Nanobody designs against the VapC45 PIN like domain-containing protein

The target is the VapC45 PIN like domain-containing protein from Dyadobacter, or possibly one domain of it: MNRIYIDENISPHLASGLHILERPNGDAFEVLSIESVFGRGALDEDWLPKIGKEKGVVITQDLNIHRTRRQRELFEEHHVGVFFLSPPSKTGYQYWEMVEQIIKRWREIKKLSKGNRPFAYRCTSRSTDFERL

The starting binder is a nanobody, numbered sequentially along its chain: QVQLQESGGGLVQAGGSLRLSCAASGTTFSDNPTGWYRQAPGKERELVASIIYLDRTNYADSVKGRFTISRDNAKNTVYLQMNSLKPEDTAVYYCAVLAPESPGSGKYAYYWGQGTQVTVSS

Here is the predicted structure of the unmutated complex.
């Protein structure tokens, strides 16, 4: 089972929607929300070891350079794969813009999610493909 | 406006059971991530159990096999069945739902109940 977690800076409803879309697909992907599994306000250092043990993947927004740098270091330490979505502004993607970004990239996300951990990828709204970091 | 009201707390002996209820108005549990949290004295609030779309559930490790979250969509109510209670389960229990701040806004907020005290004696 390939588990992809939606980070707290992206709506948990998107995780539910992607999971439902994946149910009939038969390729063994499960989509979860960090907030729904670990609770709102759970610290990265508390949940990352658990996700790392299952070779999980996280999708998150790149809203703050210091948080993003710290997350990348933690993800590498705990053998977690991560996809950073870098919005064009510090306020982040609006709800439906985030839906569009993830849906159009979903095939690439699933392909890259099968790679060896750790990994880190990034894209902007203008990117054709994810860039490995 | 979104309002949540917990009930069913109380004092119970270790090994006993309680069932918590949380009724909502101004939103629905069936479409929104919903959960039970607890806060013991001097500790941070922690997730106990959650239920999301299609009745997918998650549990904290400390309560797996003892607690069950469920919901009744017709009553717009979520439940926490707590069995085999231990003194360390003593806490104020809160229900919470993640719901839109306004229709179509694309912005979401957690709404919390007032809490219900659960006390488990040795």
């Amino acid at each position: 089972m390939n588990r992809i977690y939606i980070d707290e800076n992206i709506s948990p409803h998107l995780a539910s929607g992607l999971h439902i879309l994946e149910r009939p697909n038969g390729d063994a992907f499960e989509v979860l929300s960090i907030e729904s599994v670990f609770g709102r306000g759970a610290l990265d250092e508390d949940w990352l070891p658990k996700i790392g043990k299952e070779k999980g993947v996280v999708i998150t927004q790149d809203l703050n350079i210091h948080r993003t740098r710290r997350q990348r270091e933690l993800f590498e330490e705990h053998h977690v794969g991560v996809f950073f979505l870098s919005p064009p502004s510090k306020t982040g993607y609006q709800y439906w813009e985030m839906v569009e970004q993830i849906i159009k990239r979903w095939r690439e996300i699933k392909k890259l999610s099968k790679g060896n951990r750790p990994f880190a990828y990034r894209c902007t709204s203008r990117s054709t493909d994810f860039e490995r970091l | 406006q979104v309002q949540l009201q917990e009930s069913g707390g109380g004092l119970v002996q270790a090994g006993g059971s309680l069932r918590l209820s949380c009724a909502a108005s101004g939103t629905t549990f069936s479409d929104n991530p919903t959960g039970w949290y607890r806060q013991a004295p001097g500790k941070e609030r922690e997730l106990v159990a959650s239920i999301i779309y299609l009745d997918r559930t998650n549990y904290a490790d400390s309560v797996k096999g003892r607690f069950t979250i469920s919901r009744d969509n017709a009553k717009n109510t979520v439940y926490l069945q707590m069995n085999s209670l231990k003194p360390e389960d003593t806490a104020v229990y809160y229900c919470a739902v993640l719901a839109p701040e306004s229709p179509g806004s694309g912005k979401y907020a957690y709404y919390w109940g007032q809490g219900t005290q659960v006390t488990v004696s040795s």

All complexes here are computer models, and the binding outcomes drawn from them are predictions, not measurements.

The first design evaluates L98N in the binder's CDR3, and the result is predicted to bind more tightly than the starting nanobody. L98 lies against P12 and H13 on a target helix. N98 keeps both contacts and adds a hydrogen bond from its own backbone to H13. The smaller, polar residue may let the loop settle better against the histidine. This design becomes the current lead.

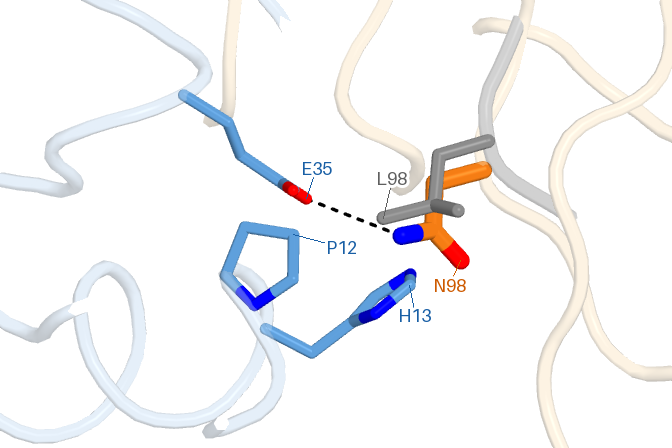
L98N near target P12, H13 and E35, with the old side chain in gray, the new one in orange and target residues in blue. These views use one predicted model apiece and draw its polar contacts as dashes; the text goes by what most predictions agree on, which may be fewer bonds.

G106L in CDR3, compared with the current lead, produces looser predicted binding. G106 only grazes target Y95 and W96. Leucine rests against W96, but binder L54 loses its contact with target R23. Glycine allows backbone shapes that leucine does not, so the new contact may come at the price of a shifted fit. G106 stays.

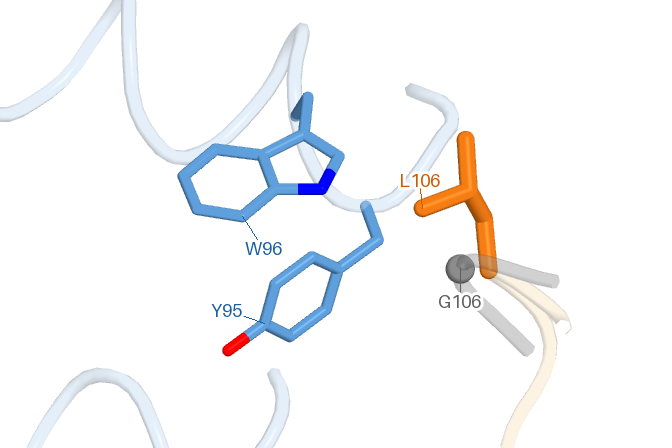
G106L beside target Y95 and W96.

Carrying Y110Q, also in CDR3, the binder is predicted to bind far worse than the current lead. Y110 hydrogen bonds to target E35 and lies against both E35 and R40. With glutamine, the model finds no reliable placement for the binder, so there are no new contacts to read. A flexible amide is plausibly a poor substitute for the broad face of a ring, and the mutation is dropped.

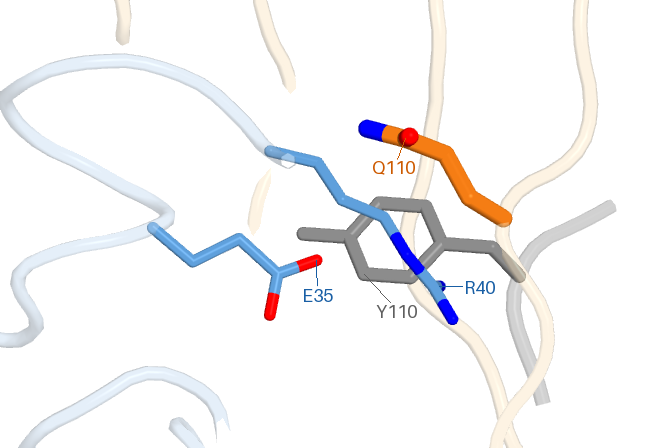
Y110Q with target E35 and R40.

With Y110F, interaction with the target is predicted to be favored over that of the current lead. Removing the hydroxyl gives up the hydrogen bond to target E35, while the ring still meets E35 and R40. Both charged side chains have hydrocarbon stems that a ring can cover, and this appears to matter more than the bond. F110 joins N98 in the current lead.

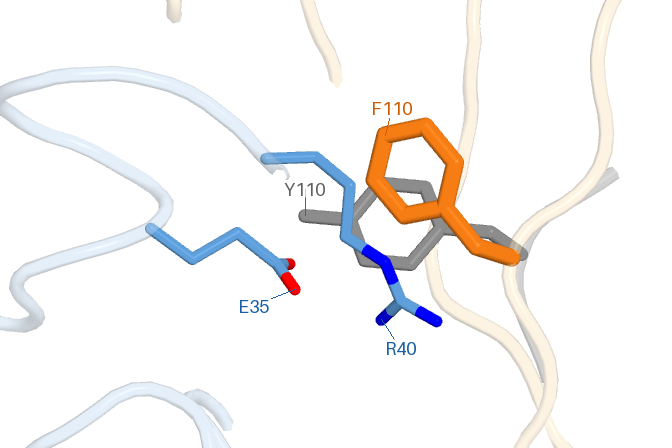
Y110F with target E35 and R40.

The next design tests P33L in CDR1, and it is expected to be a much looser binder than the current lead. P33 sits against target P12 and H13. Leucine keeps P12 but trades H13 for E35 and S36. In CDR2, binder I52 picks up target P12, and N58 gains S36 while losing its hydrogen bond to the backbone of V37. The compact, rigid proline probably holds an alignment that leucine disturbs, and it is retained.

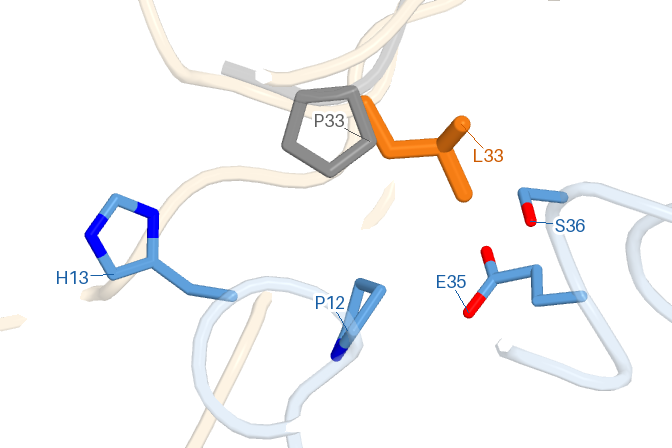
P33L among target P12, H13, E35 and S36.

A99Y in CDR3 gives much weaker predicted binding than the current lead. Neither alanine nor tyrosine makes a lasting contact with the target here, but the neighboring binder N98 loses its backbone hydrogen bond to target H13. The likely cause is indirect, with the bulky ring changing the shape of the loop. A99 stays.

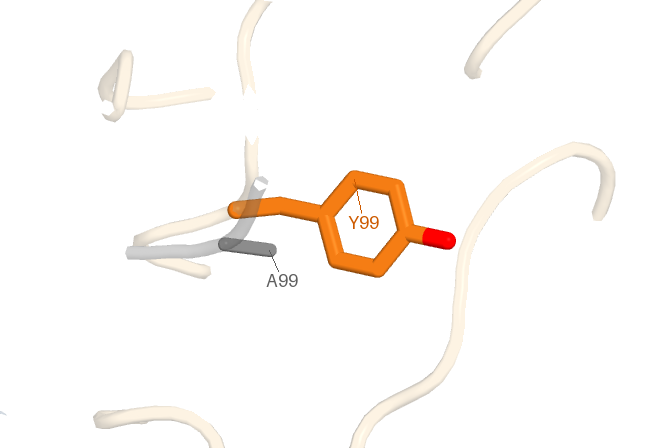
A99Y, with no target residue close enough to be drawn.

With F110T, the binder is modeled as binding far worse than the current lead. Threonine hydrogen bonds to target E35 and still touches R40, but it no longer covers E35 as phenylalanine does. Together with the glutamine result, this suggests that the site needs the area of a ring and that a polar bond cannot replace it. F110 is kept.

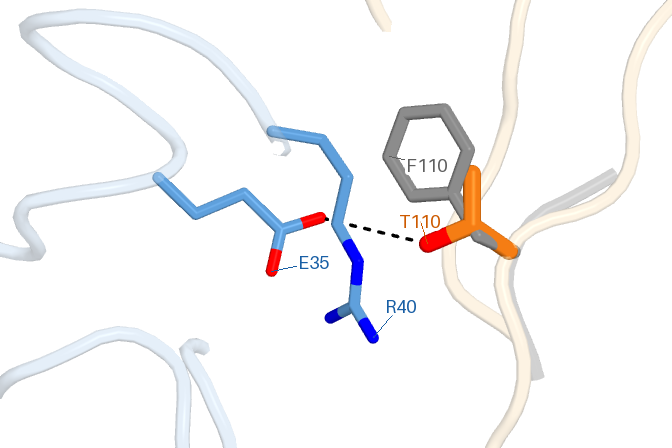
F110T with target E35 and R40.

Under the CDR1 mutation N32Q, the predicted interaction is disfavored relative to the current lead. Both asparagine and glutamine hydrogen bond to target H13, so the contacts do not explain the loss. The longer side chain may have to give up more freedom to make the same bond. N32 remains.

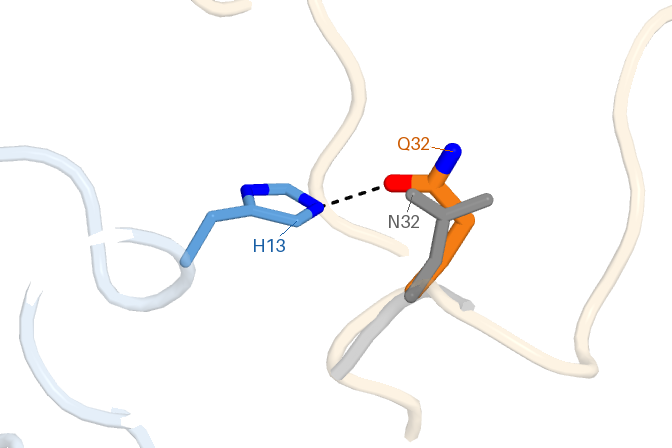
N32Q beside target H13.

Y108F in CDR3 is evaluated next, and the resulting binder is predicted to be tighter than the current lead. Either ring lies against target H13 and Y95, so the contacts show no clear reason for the gain. The tyrosine hydroxyl has no hydrogen bond to the target, and removing it may spare the cost of stripping water from an unpaired polar group. The current lead now carries N98, F108 and F110.

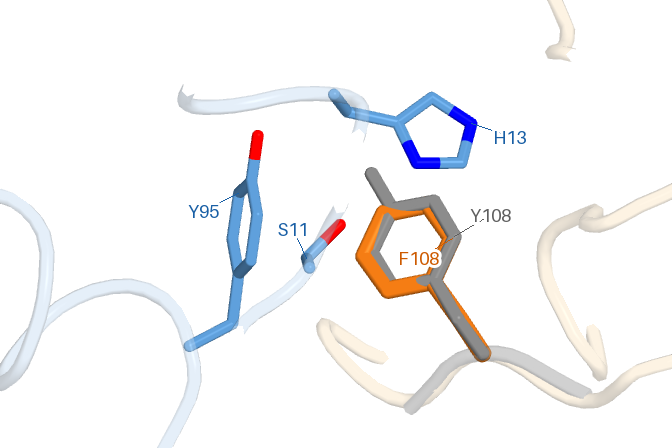
Y108F near target S11, H13 and Y95.

N98L and F108Y together, set against the current lead, produce far looser predicted binding. In the lead, binder N98 touches target P12 and H13, keeps its backbone bond to H13 and now also hydrogen bonds to E35, while F108 meets H13 and Y95. With both starting residues restored, the model cannot dock the binder convincingly. An earlier lead paired Y108 with N98 and F110 and did dock, which suggests that losing the asparagine contributes. Neither reversion is kept.

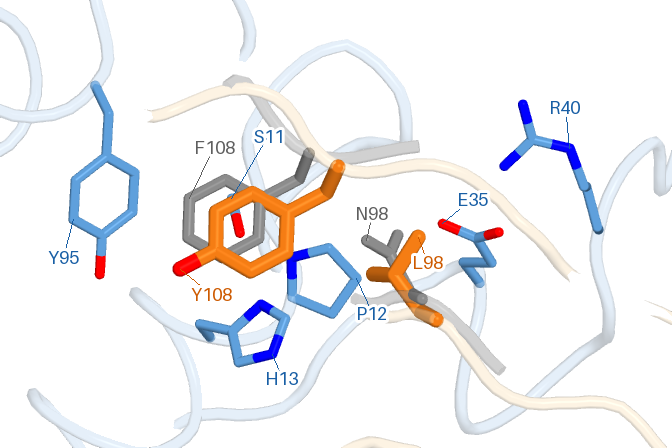
N98L and F108Y near target S11, P12, H13, E35, R40 and Y95.

Carrying F110Y, the binder is expected to bind far worse than the current lead. Tyrosine regains its hydrogen bond to target E35 and keeps the ring contacts with E35 and R40, but binder N58 loses its bond to the backbone of target V37. Accommodating the hydroxyl may move the binder enough to cost it elsewhere. The result agrees with the earlier preference for phenylalanine, which stays.

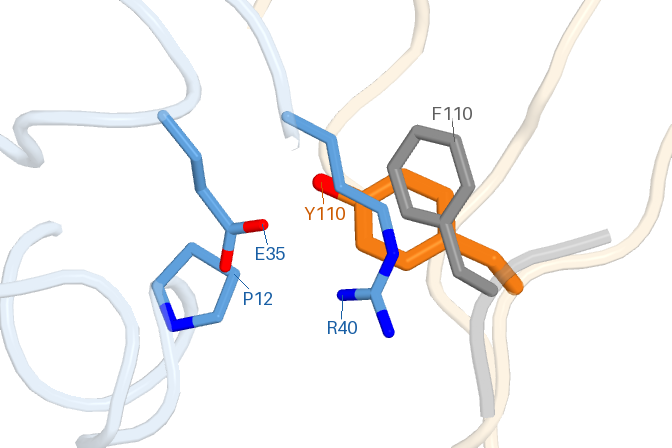
F110Y near target P12, E35 and R40.

With F108W, interaction with the target is strongly disfavored in the prediction, compared with the current lead. Tryptophan leaves target H13 and Y95, where phenylalanine sits, and lies against I10 and S11 instead. Binder N98 also stops resting against H13. The double ring seems too large for the original spot, and the mutation is discarded.

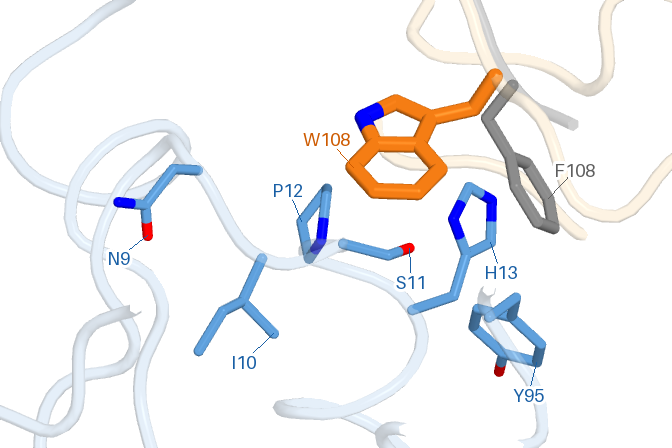
F108W near target N9, I10, S11, P12, H13 and Y95.

The following design tests F108V, and it is computed to be a much looser binder than the current lead. Valine only brushes target S11 and H13 and loses Y95. It is nonpolar like phenylalanine but apparently too short to span the site. With tryptophan also faring poorly, size and shape seem to matter as well as hydrophobicity. F108 is retained.

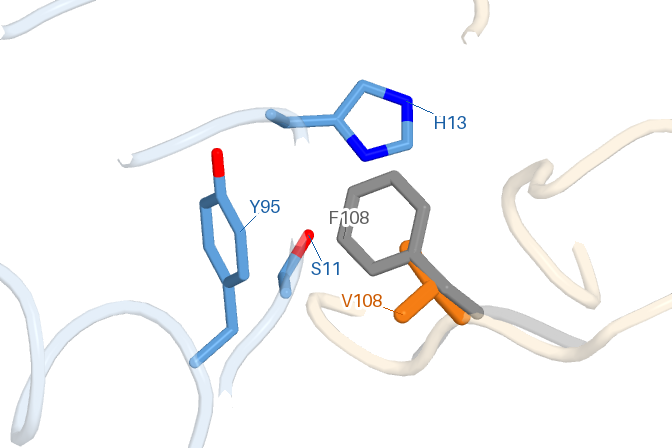
F108V near target S11, H13 and Y95.

N32S in CDR1 with L54R in CDR2 produces much looser predicted binding than the current lead. Serine loses the hydrogen bond to target H13 and hardly reaches it. L54 lies against I20 and R23 on a target helix, whereas arginine finds no stable contact, perhaps repelled by R23. Elsewhere, binder L47 meets target V37, I52 meets S36 and Y53 hydrogen bonds to H19, without making up the loss. The damage cannot be divided between the two mutations, and both are dropped.

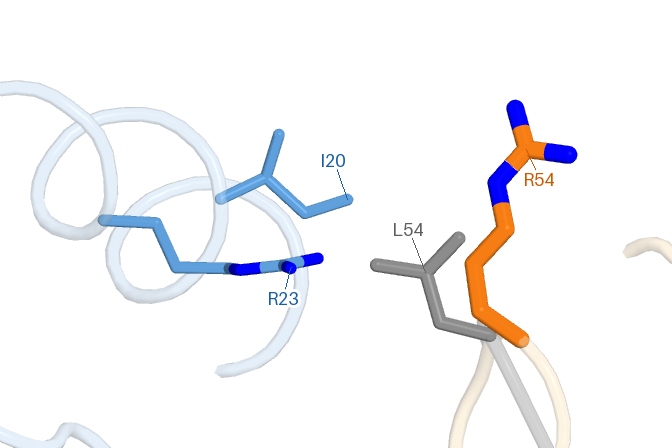
L54R beside target I20 and R23.

Carrying Y53Q and N58F, both in CDR2, the binder is predicted to bind better than the current lead. Y53 rests against target I20, while Q53 instead touches and hydrogen bonds to S16 on the same helix. N58 touches target V37 and bonds to its backbone, whereas F58 gives up that bond and spreads across L32, S36 and V37. Binder framework residue D61 also gains a salt bridge with target K50. An amide suits the serine hydroxyl and a ring suits the largely nonpolar patch, but neither mutation is tested alone, so the credit goes to the pair. Both enter the current lead.

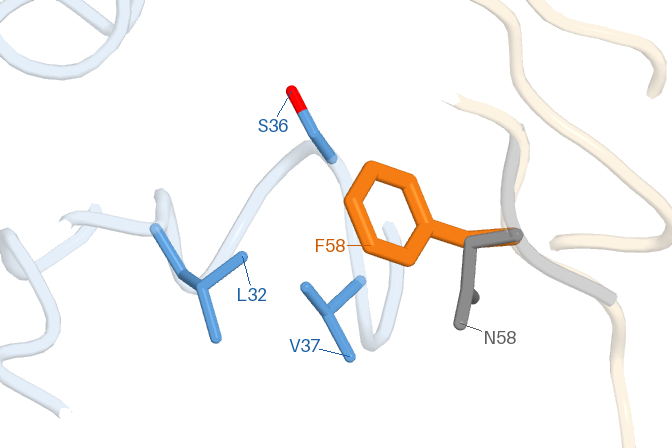
N58F with target L32, S36 and V37.

Under N32A, the modeled interaction is disfavored relative to the current lead. Alanine cannot make the side-chain hydrogen bond that N32 forms with target H13, and it scarcely touches the histidine. Since glutamine keeps the bond and also fares worse, the position seems to need both a polar group and the right reach. N32 stays.

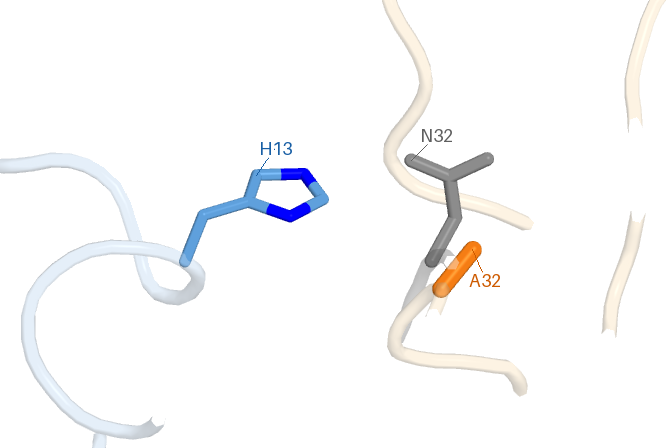
N32A beside target H13.

F110W is evaluated next, and the resulting binder is predicted to be looser than the current lead. Tryptophan lies against target E35 and R40 and adds a hydrogen bond to E35, but binder N98 loses its own bond to that glutamate. The larger ring may displace a useful interaction in making a new one. F110 is kept.

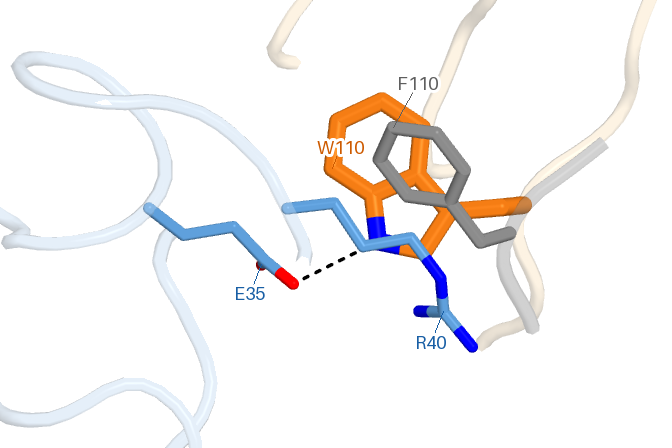
F110W with target E35 and R40.

The best design overall carries Y53Q, N58F, L98N, Y108F and Y110F, and is predicted to bind far better than the starting nanobody, with a confidently modeled interface: QVQLQESGGGLVQAGGSLRLSCAASGTTFSDNPTGWYRQAPGKERELVASIIQLDRTFYADSVKGRFTISRDNAKNTVYLQMNSLKPEDTAVYYCAVNAPESPGSGKFAFYWGQGTQVTVSS

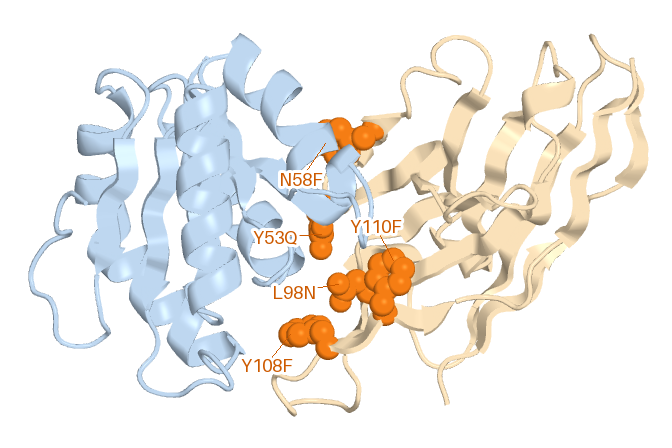
The whole final complex, with the target in pale blue, the binder in pale orange and the side chains that differ from the start as orange spheres.

The predictions favor a closely fitted set of binder residues around target P12 and H13. These are asparagine at 32 to hydrogen bond to H13, proline at 33 to lie against both, and asparagine at 98 to bond with H13 and E35. They also favor phenylalanine at 108, against target H13 and Y95, and at 110, against E35 and R40. Smaller side chains, tyrosine and tryptophan all fare worse at both positions. A hydrogen bond from 110 to E35 is not worth pursuing, since every residue that makes one is predicted to be weaker than phenylalanine.

In CDR2, the predictions favor Q53 and F58 as a pair, offering a polar partner to target S16 and a ring to L32, S36 and V37. Binder L54 covers target I20 and R23, and a positive charge there is suspect, though tested only alongside another mutation. Other binder contacts in the best model are never varied, so their preferences remain open. R56 touches target H19, forms a salt bridge with E30 and bonds to the backbone of V31, and S50 bonds to the backbone of S36. In the framework, Y37 and L47 cover target F38 to R40, and D61 pairs with K50.

Finally, the predictions argue against added bulk at binder positions 33, 99 and 106, where each larger residue tried costs an existing contact elsewhere in the interface.